# Editing a nanobody against a DUF4304 protein

The target was a DUF4304 domain-containing protein from Herbaspirillum.

Target sequence: MSTFGQKRTFDSPNRGLKMPSLPTRSSQLIGDVITLGPAPLLKSLGFRKKGHHFFRASKDATCHVRFQSSQWNSPDRSSFTLNLWTYLPALAIANGEVIIVEPAKQIFAHCGTRIGHLLPQQEDYWWQISDPSEVPQIADEVRSAVEKYAIPYLEKAVTLQGISELSGYFPGVGCFPTRSKANALRLLGREQEAVAVEHALEVQKKAGASGLGR

Starting nanobody, numbered sequentially along the chain: QVQLQESGGGLVQPGGSLRLSCAASGDIYYSNKMGWYRQAPGHQRELVAVKYLFGSPTYTESVKGRFTISRDNARKMVYLQMNSLKPEDTAVYYCNAEKNKARDGPPERYNYWGQGTQVTVSS

Modelled complex:
């Protein structure tokens, strides 16, 4: 797991792959699931895509849904999970970041989570495709997860107010990185609450609580 | 360890109804899928019904319209409501959960089984 401290949108570097010229069996199966299930839904909701990364820009935020392949995949193992996040130019400015205009390059979250952490267990959730005959069923599962969990999360995470509320729903998971909540509160004029969030984060760091939060 | 516990089996006449229950431990209840299998003497264990964590349930053809699988999240229970029972439904019914875990390596499928509960449909 990337704790967010483990590189939250970062897969293992592909630099170890010498010349990937053809899709692997794993990549093809995952692509088939995406094409059959969630992609039509996401397209109907106004998302565009690049590879396995879907994004939808709006006035003040961009929503992101990225299908993350397991670094352990092989011809016989096709596992993936789902990363969700928003990018807000206002938070980029508050964080002192250079604004990234191109949505496909907004790979670091202002408010993000993984699909499994939206459930009470708050643990990673992986789909595994062992055979092409499983694709239709898994595609239906993924479409349902996107429709019922991913989209409502993203719709809340596109506003400063929504971001300020998320950190109360899922202790340690709701909105990563946690500093975005503090900056969202500050932009809403709620300075005392923002300071409290920053203080709690510093206490967690000193106590050795990992940035993992879980 | 016992992580799934079935109950509710018994003897019933053709056309009758039974409700099977499966109590799941907390970490197993949120498996990728949970469901019911059955095994009659001299036959292989066969799928009856599956409830996926996301998406719609599925049923083997012979039970569609008669059996309903459902979940109770508060009690962490999975149920199989069996209506219009036939002698062909006589079997040991097993609760099953399949969970993909990725602790210190690749995600792998783990299957958990209950001990089974007998359902007998006879006049």
């Amino acid at each position: 797991m990337s704790t967010f401290g483990q590189k939250r949108t970062f897969d293992s570097p592909n630099r170890g792959l010498k010349m990937p010229s053809l899709p692997t069996r794993s990549s093809q199966l995952i692509g088939d699931v995406i094409t059959l299930g969630p992609a039509p839904l996401l397209k109907s909701l106004g998302f565009r895509k690049k590879g396995h990364h879907f994004f939808r820009a709006s006035k003040d935020a961009t929503c992101h849904v990225r299908f993350q392949s397991s670094q352990w995949n092989s011809p016989d193992r096709s596992s993936f999970t789902l990363n969700l996040w928003t990018y807000l130019p206002a938070l980029a400015i508050a964080n002192g970041e250079v604004i990234i205009v191109e949505p496909a390059k907004q790979i670091f979250a202002h408010c993000g989570t993984r699909i499994g952490h939206l459930l009470p267990q708050q643990e990673d959730y992986w789909w595994q495709i062992s055979d092409p005959s499983e694709v239709p069923q898994i595609a239906d599962e993924v479409r349902s997860a996107v429709e019922k969990y991913a989209i409502p999360y993203l719709e809340k995470a596109v506003t400063l107010q929504g971001i300020s509320e998320l950190s109360g729903y899922f202790p340690g998971v709701g909105c990563f990185p946690t500093r975005s909540k503090a900056n969202a509160l500050r932009l809403l004029g709620r300075e005392q609450e923002a300071v409290a969030v920053e203080h709690a984060l510093e206490v967690q760091k000193k106590a050795g609580a990992s940035g993992l939060g879980r | 360890q016992v992580q799934l516990q079935e109950s509710g089996g018994g003897l019933v006449q053709p056309g009758g109804s039974l409700r099977l229950s499966c109590a799941a431990s907390g970490d197993i209840y949120y498996s990728n899928k949970m469901g019911w299998y059955r095994q009659a003497p001299g036959h292989q264990r066969e799928l009856v019904a599956v409830k996926y964590l996301f998406g719609s349930p599925t049923y083997t053809e012979s039970v569609k319209g008669r059996f309903t699988i459902s979940r109770d999240n508060a009690r962490k229970m999975v149920y199989l409501q069996m209506n219009s029972l036939k002698p062909e439904d006589t079997a040991v019914y097993y609760c099953n959960a399949e969970k993909n875990k990725a602790r210190d390596g690749p995600p792998e499928r783990y299957n958990y089984w209950g001990q089974g509960t007998q359902v007998t449909v006879s006049s």

All structures and binding effects described here were computed, not measured.

## The binder's loops around target Tyr125

Consider the first step, Y30R with N100S, which tended to worsen predicted binding. In the starting design, binder Tyr30 lay against target Pro120 and Gln121, while binder Asn100 hydrogen-bonded to the backbone of target Trp126. The variant could not be placed reliably, so whether either contact survived was unclear. The starting design remained the running best.

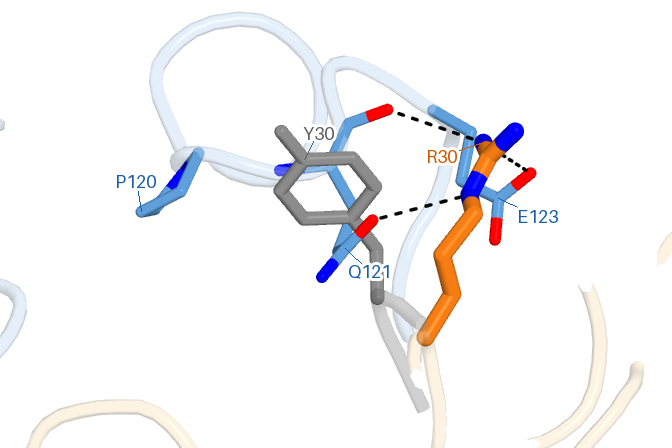
Y30R beside target Pro120, Gln121 and Glu123, with the old side chain gray, the new one orange and target residues blue. The close-ups each come from a single predicted structure, whose polar contacts are dashed; the text counts only contacts that most of the models share.

Per the model, combining Y52D, L53M and N100W probably impaired recognition of the target, and the set was dropped. Binder Tyr52 had rested on target Gln137 and Glu141, and binder Leu53 on target Tyr125. An aspartate near Glu141 might be repelled, and tryptophan might not fit where Asn100 had bonded, but no dependable structure emerged to check either idea.

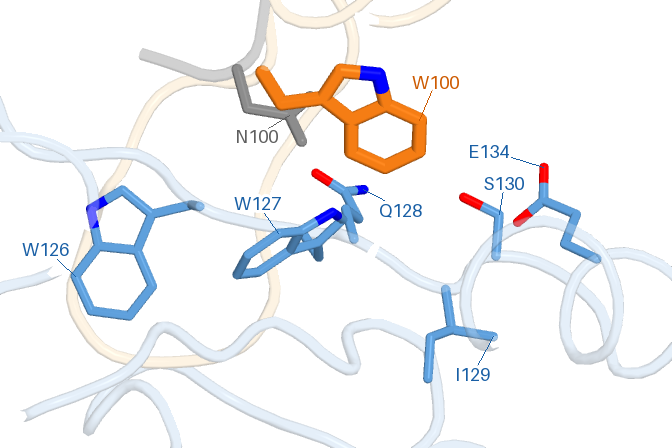
N100W laid onto the earlier design's pose, near target Trp126, Trp127 and Gln128.

The model suggested that F54Q with N100S left affinity lower than before, so neither was kept. Binder Phe54 had occupied a largely hydrophobic pocket formed by target Leu119, Tyr125, Trp127, Glu141, Ala145 and Tyr149. Polar glutamine plausibly suited it poorly, although the variant's placement was uncertain and N100S may have contributed.

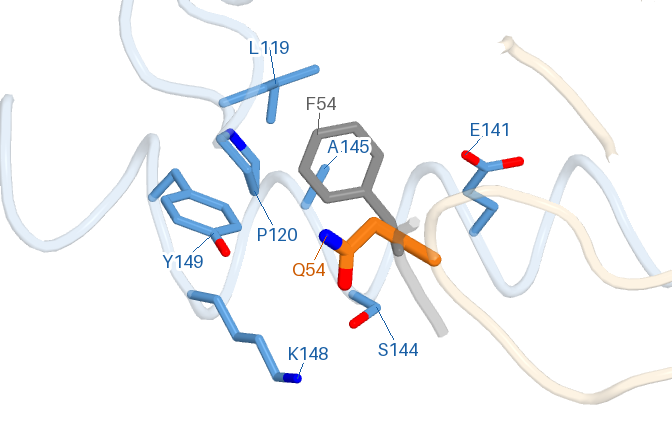
F54Q among target Leu119, Glu141, Ala145 and Tyr149.

Consider next D27T, F54Y and G105W, which together weakened modelled binding and were set aside. Binder Asp27 had only grazed target Gln121, as binder Gly105 had target Trp72. Tyrosine might have pushed a hydroxyl into the greasy pocket, or tryptophan might have crowded the binder's CDR3 loop. Without a trustworthy pose, both remained guesses.

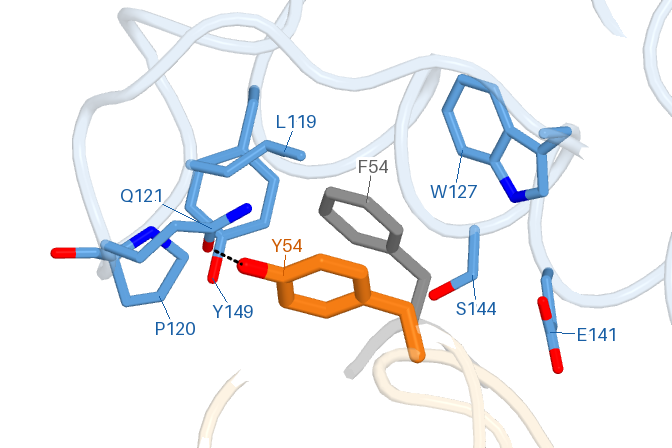
F54Y among target Leu119, Trp127, Glu141 and Tyr149.

## The target helix and the neighboring loops

Per the model, Y29F, N32R and P106R probably enhanced recognition, and this variant became the running best. Binder Asn32 had hydrogen-bonded to target Tyr125 and the Trp126 backbone. Arg32 instead lay against Glu141 on the target helix and formed a salt bridge with it, a plausible source of the gain. Binder Arg106 kept proline's contact with target Trp72 but not Arg77, and position 29 made no lasting contact in either form.

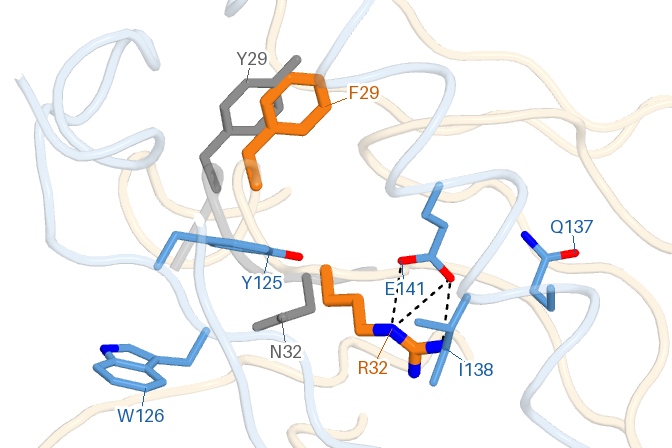
N32R and Y29F, with target Tyr125, Trp126 and Glu141.

The model suggested that D104E with E108S left affinity about where it was, and the running best stood. Binder residue 104 bonded to target Trp72 through its backbone, which either acid could supply. Binder Ser108 gained a backbone hydrogen bond to target Gln128, and binder Pro107 met target Arg77, while binder Arg109 lost a bond to target Ser130. These shifts may have cancelled out.

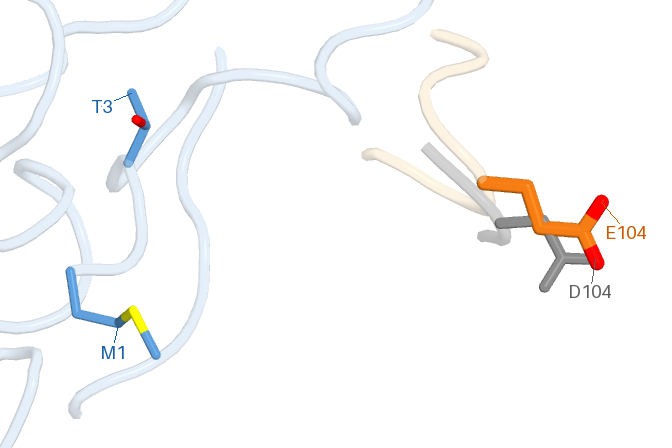
D104E with target Met1 and Thr3.

Consider T58K with A102G, which improved predicted binding and was carried forward. Binder Thr58 had scarcely reached target Gln137, whereas the longer lysine hydrogen-bonded to it. Binder Gly102 gave up only a faint contact with target Trp126. The new bond or added loop flexibility may have outweighed two losses: binder Lys99's salt bridge to target Glu123 and binder Arg109's bond to target Ser130.

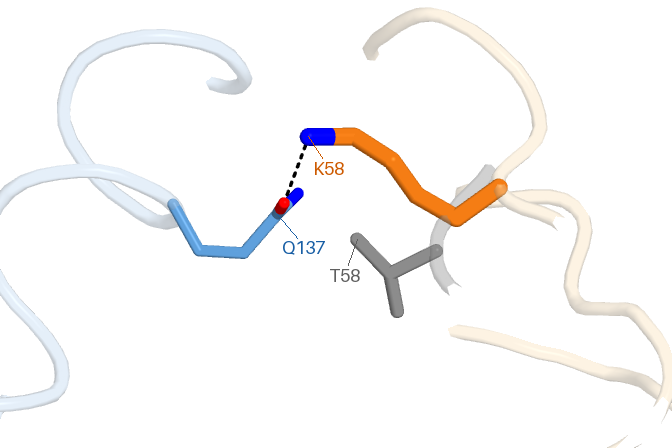
T58K beside target Gln137.

Per the model, F54L with S56H probably strengthened recognition, and both joined the running best. Binder Leu54 stayed in the pocket, though without phenylalanine's contacts to target Tyr125 and Trp127. Where binder Ser56 had merely brushed target Asp140, histidine sat against it and hydrogen-bonded through both side chain and backbone. Binder Asn100 also gained a hold on target Tyr125, and binder Leu53 on target Pro120, so the benefit may have been spread across the interface.

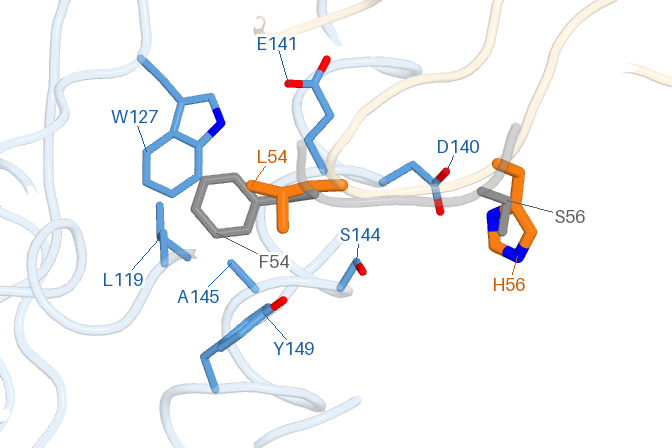
F54L and S56H with target Leu119, Asp140, Glu141 and Tyr149.

## Contacts at target Glu141 and Trp72

The model suggested that R32L with D104K left affinity far lower than before, and the pair was discarded. Binder Leu32 touched target Tyr125 but could not replace the salt bridge to Glu141. Binder Lys104 lost the backbone bond to target Trp72 and made only glancing contacts, while binder Gly55 lost its bond to target Ser144. Removing the charge pair was a likely cost, though not an isolated one.

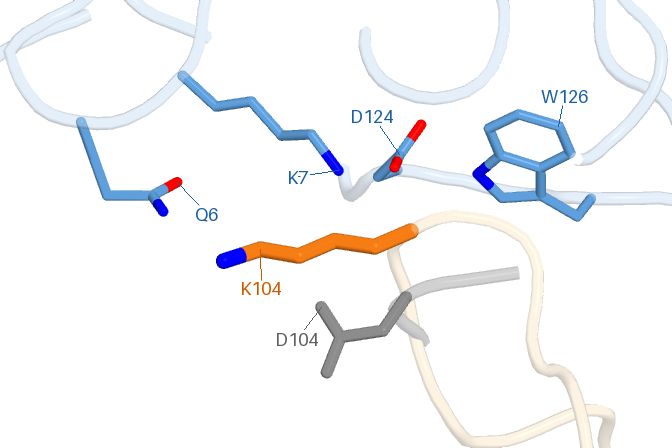
D104K near target Gln6, Lys7, Asp124 and Trp126.

Consider Y52G with D104G, which tended to worsen computed binding and was not kept. Binder Gly104 preserved the backbone bond to target Trp72. Removing the ring of binder Tyr52, however, ended its contacts with target Gln137 and Glu141, and binder Lys58 lost its bond to Gln137 too. That pointed to the missing tyrosine as the likelier cause.

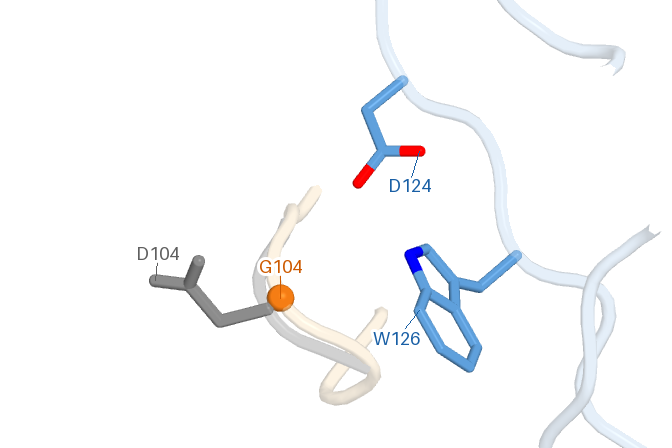
D104G near target Asp124 and Trp126.

Per the model, N100I with D104N probably left recognition intact, and the running best was unchanged. Binder Ile100 still leaned on target Tyr125, although asparagine's hydrogen bonds to that residue and the Trp126 backbone disappeared. The backbone of binder residue 104 switched partners from target Trp72 to Asp124. Nonpolar contact may have compensated for the lost bonds.

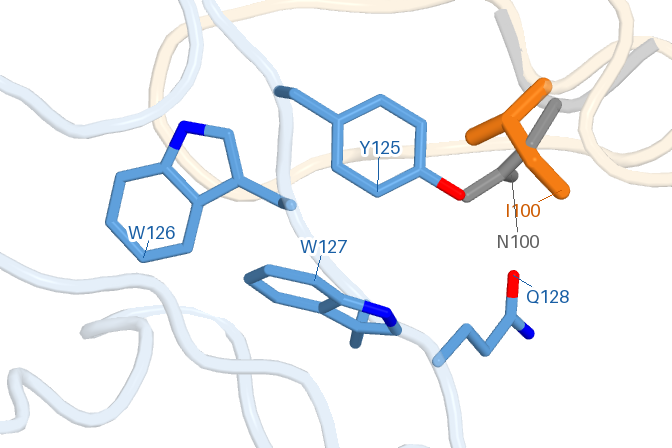
N100I beside target Tyr125, Trp126, Trp127 and Gln128.

## The glycines of CDR2 and CDR3

The model suggested that R32Y with G105A lowered affinity sharply, so neither was retained. Binder Arg32 had paired with target Glu141, and in the running best the backbone of binder Gly105 bonded to target Ser70. Tyrosine lacks arginine's charge, and alanine restricts the turns a backbone can make. Either could have mattered, but the variant had no reliable pose.

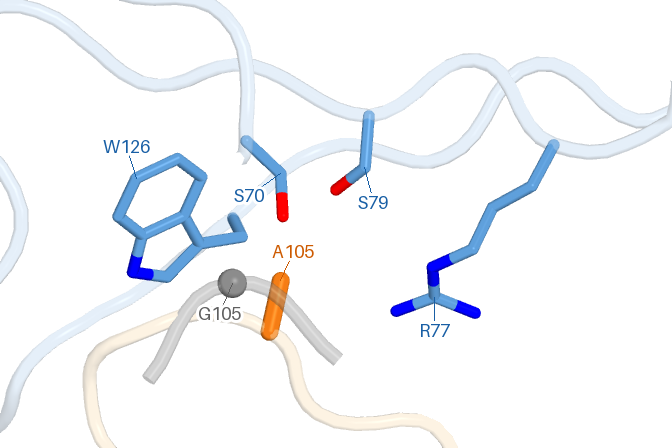
G105A near target Ser70, Arg77, Ser79 and Trp126.

Consider L53T with G105I, which made predicted binding much worse and was dropped. Binder Thr53 lost leucine's contact with target Pro120. Binder Ile105 met target Trp72 and Arg77 in place of Ser70, while its neighbors Asp104 and Arg106 lost their hold on Trp72. Binder Gly55's bond to target Ser144 also vanished. The branched side chain at 105 may have forced a costly rearrangement of the loop.

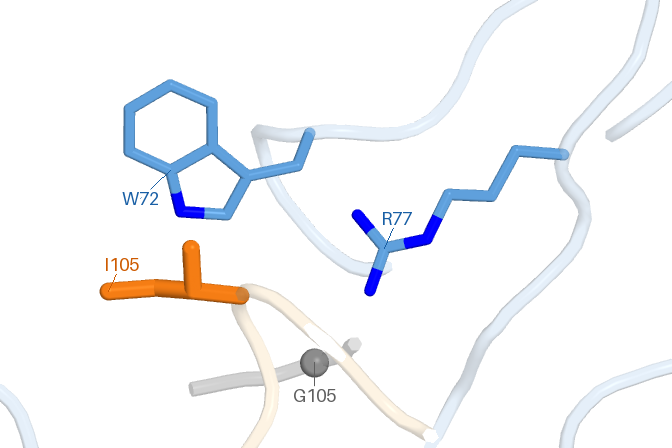
G105I with target Trp72 and Arg77, the old binder laid onto the new pose.

Per the model, G55A with N100F probably impaired recognition, leaving the running best in place. Binder Phe100 lay along target Tyr125, Trp127 and Gln128 but made none of asparagine's hydrogen bonds. The backbone bond to target Ser144 passed from binder residue 55 to Leu54, which lost touch with target Ala145 and Tyr149. Binder His56 also lost its backbone bond to target Asp140, hinting that the added methyl had nudged CDR2 out of position.

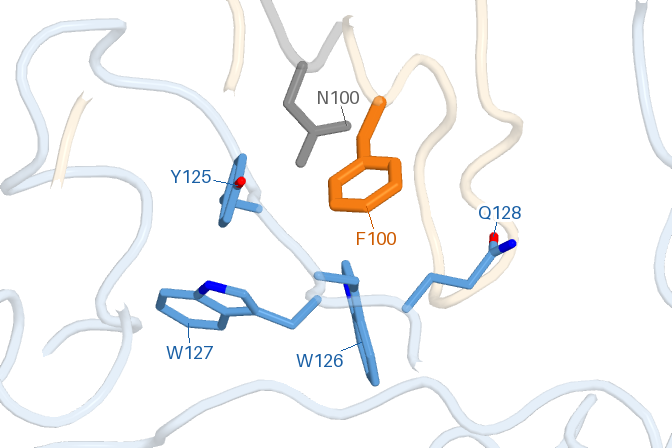
N100F beside target Tyr125, Trp126, Trp127 and Gln128.

The model suggested that R32Y with G102L left affinity far below that of the running best, and the pair was rejected. Binder Gly102 had only skimmed target Asp124, and the new contacts were too uncertain to read. Every step replacing binder Arg32 had fared much worse, which implicated its salt bridge to target Glu141, though each included a second substitution.

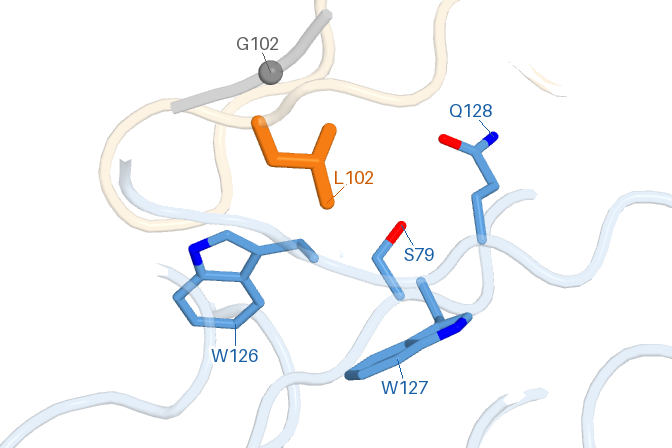
G102L near target Ser79, Trp126, Trp127 and Gln128.

## The pocket and the region around target Gln128

Consider L54F, H56S and P107V, which together tended to leave predicted binding alone and were not adopted. Binder Phe54 regained target Tyr125 and Trp127, while binder Ser56 gave up the bonds to target Asp140. Binder Val107 touched fewer residues than proline but added a backbone bond to target Gln128. Since the two reversions undid an earlier gain, valine may have offset their cost.

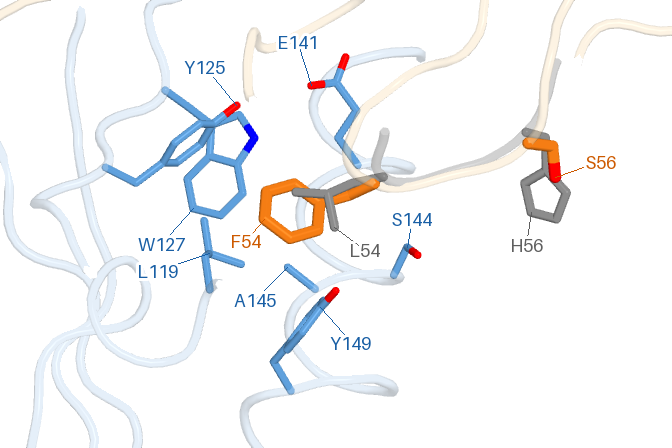
L54F and H56S with target Leu119, Tyr125, Trp127 and Tyr149.

Per the model, Y30F, Y52H and R109K probably impaired recognition severely, and none was kept. Binder Phe30 and His52 preserved the tyrosines' contacts, with histidine adding a bond to target Gln137. Binder Arg109 had bonded to the backbone of target Gln128 and formed a salt bridge with Glu134, whereas lysine reached only Ser130. Binder Gly55 again lost target Ser144. Arginine's broad, forked tip may have served where positive charge alone could not.

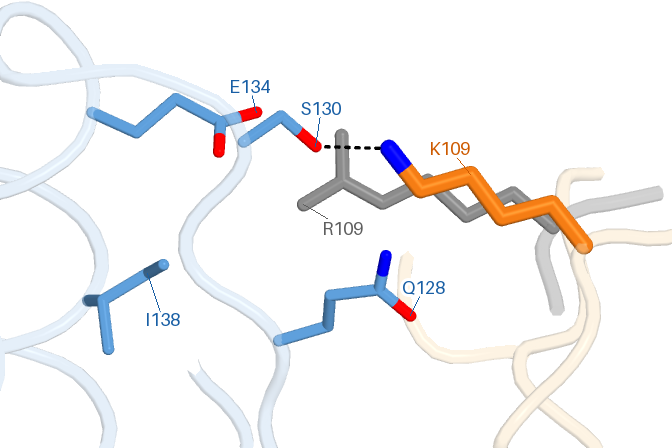
R109K near target Gln128, Ser130 and Glu134.

## The whole interface

The best design carried Y29F, N32R, F54L, S56H, T58K, A102G and P106R. It was predicted to bind far better than the start, with moderate confidence in its modelled interface.

Final sequence: QVQLQESGGGLVQPGGSLRLSCAASGDIFYSRKMGWYRQAPGHQRELVAVKYLLGHPKYTESVKGRFTISRDNARKMVYLQMNSLKPEDTAVYYCNAEKNKGRDGRPERYNYWGQGTQVTVSS

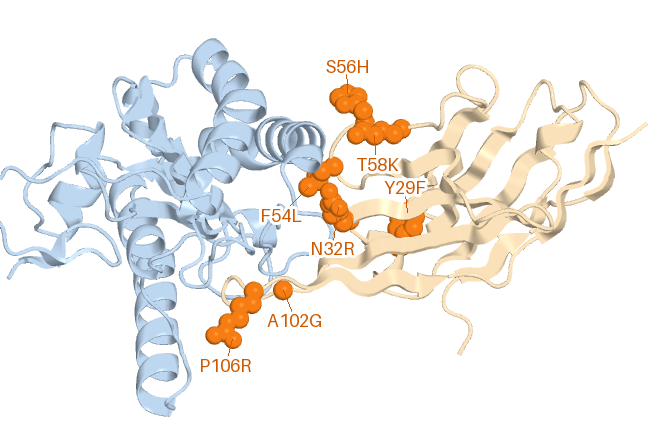
The final complex, with the target pale blue, the binder pale orange and side chains that differ from the start as orange spheres.

Along the target helix, the predictions favored polar partners around a hydrophobic core. Binder Arg32 paired with target Glu141, binder His56 with target Asp140, and binder Lys58 with target Gln137. Nearby, binder Tyr52 covered the helix surface, and a nonpolar residue at 54, leucine or phenylalanine, filled the pocket by target Leu119 and Tyr149.

Along the target's loops, the favored design used binder Asn100 against target Tyr125 and Trp126, CDR3 backbone bonds to target Ser70, Trp72 and Arg77, and binder Arg109 spanning target Gln128 and the helical Glu134. Isoleucine at binder position 100, glutamate or asparagine at 104, and valine at 107 appeared tolerable in the combinations tried.

The predictions argued against replacing binder Arg32 or Arg109, removing the ring at 52, putting polar groups at 54, or enlarging Gly55 and Gly105. Because substitutions always came in groups, each of these preferences remains an inference.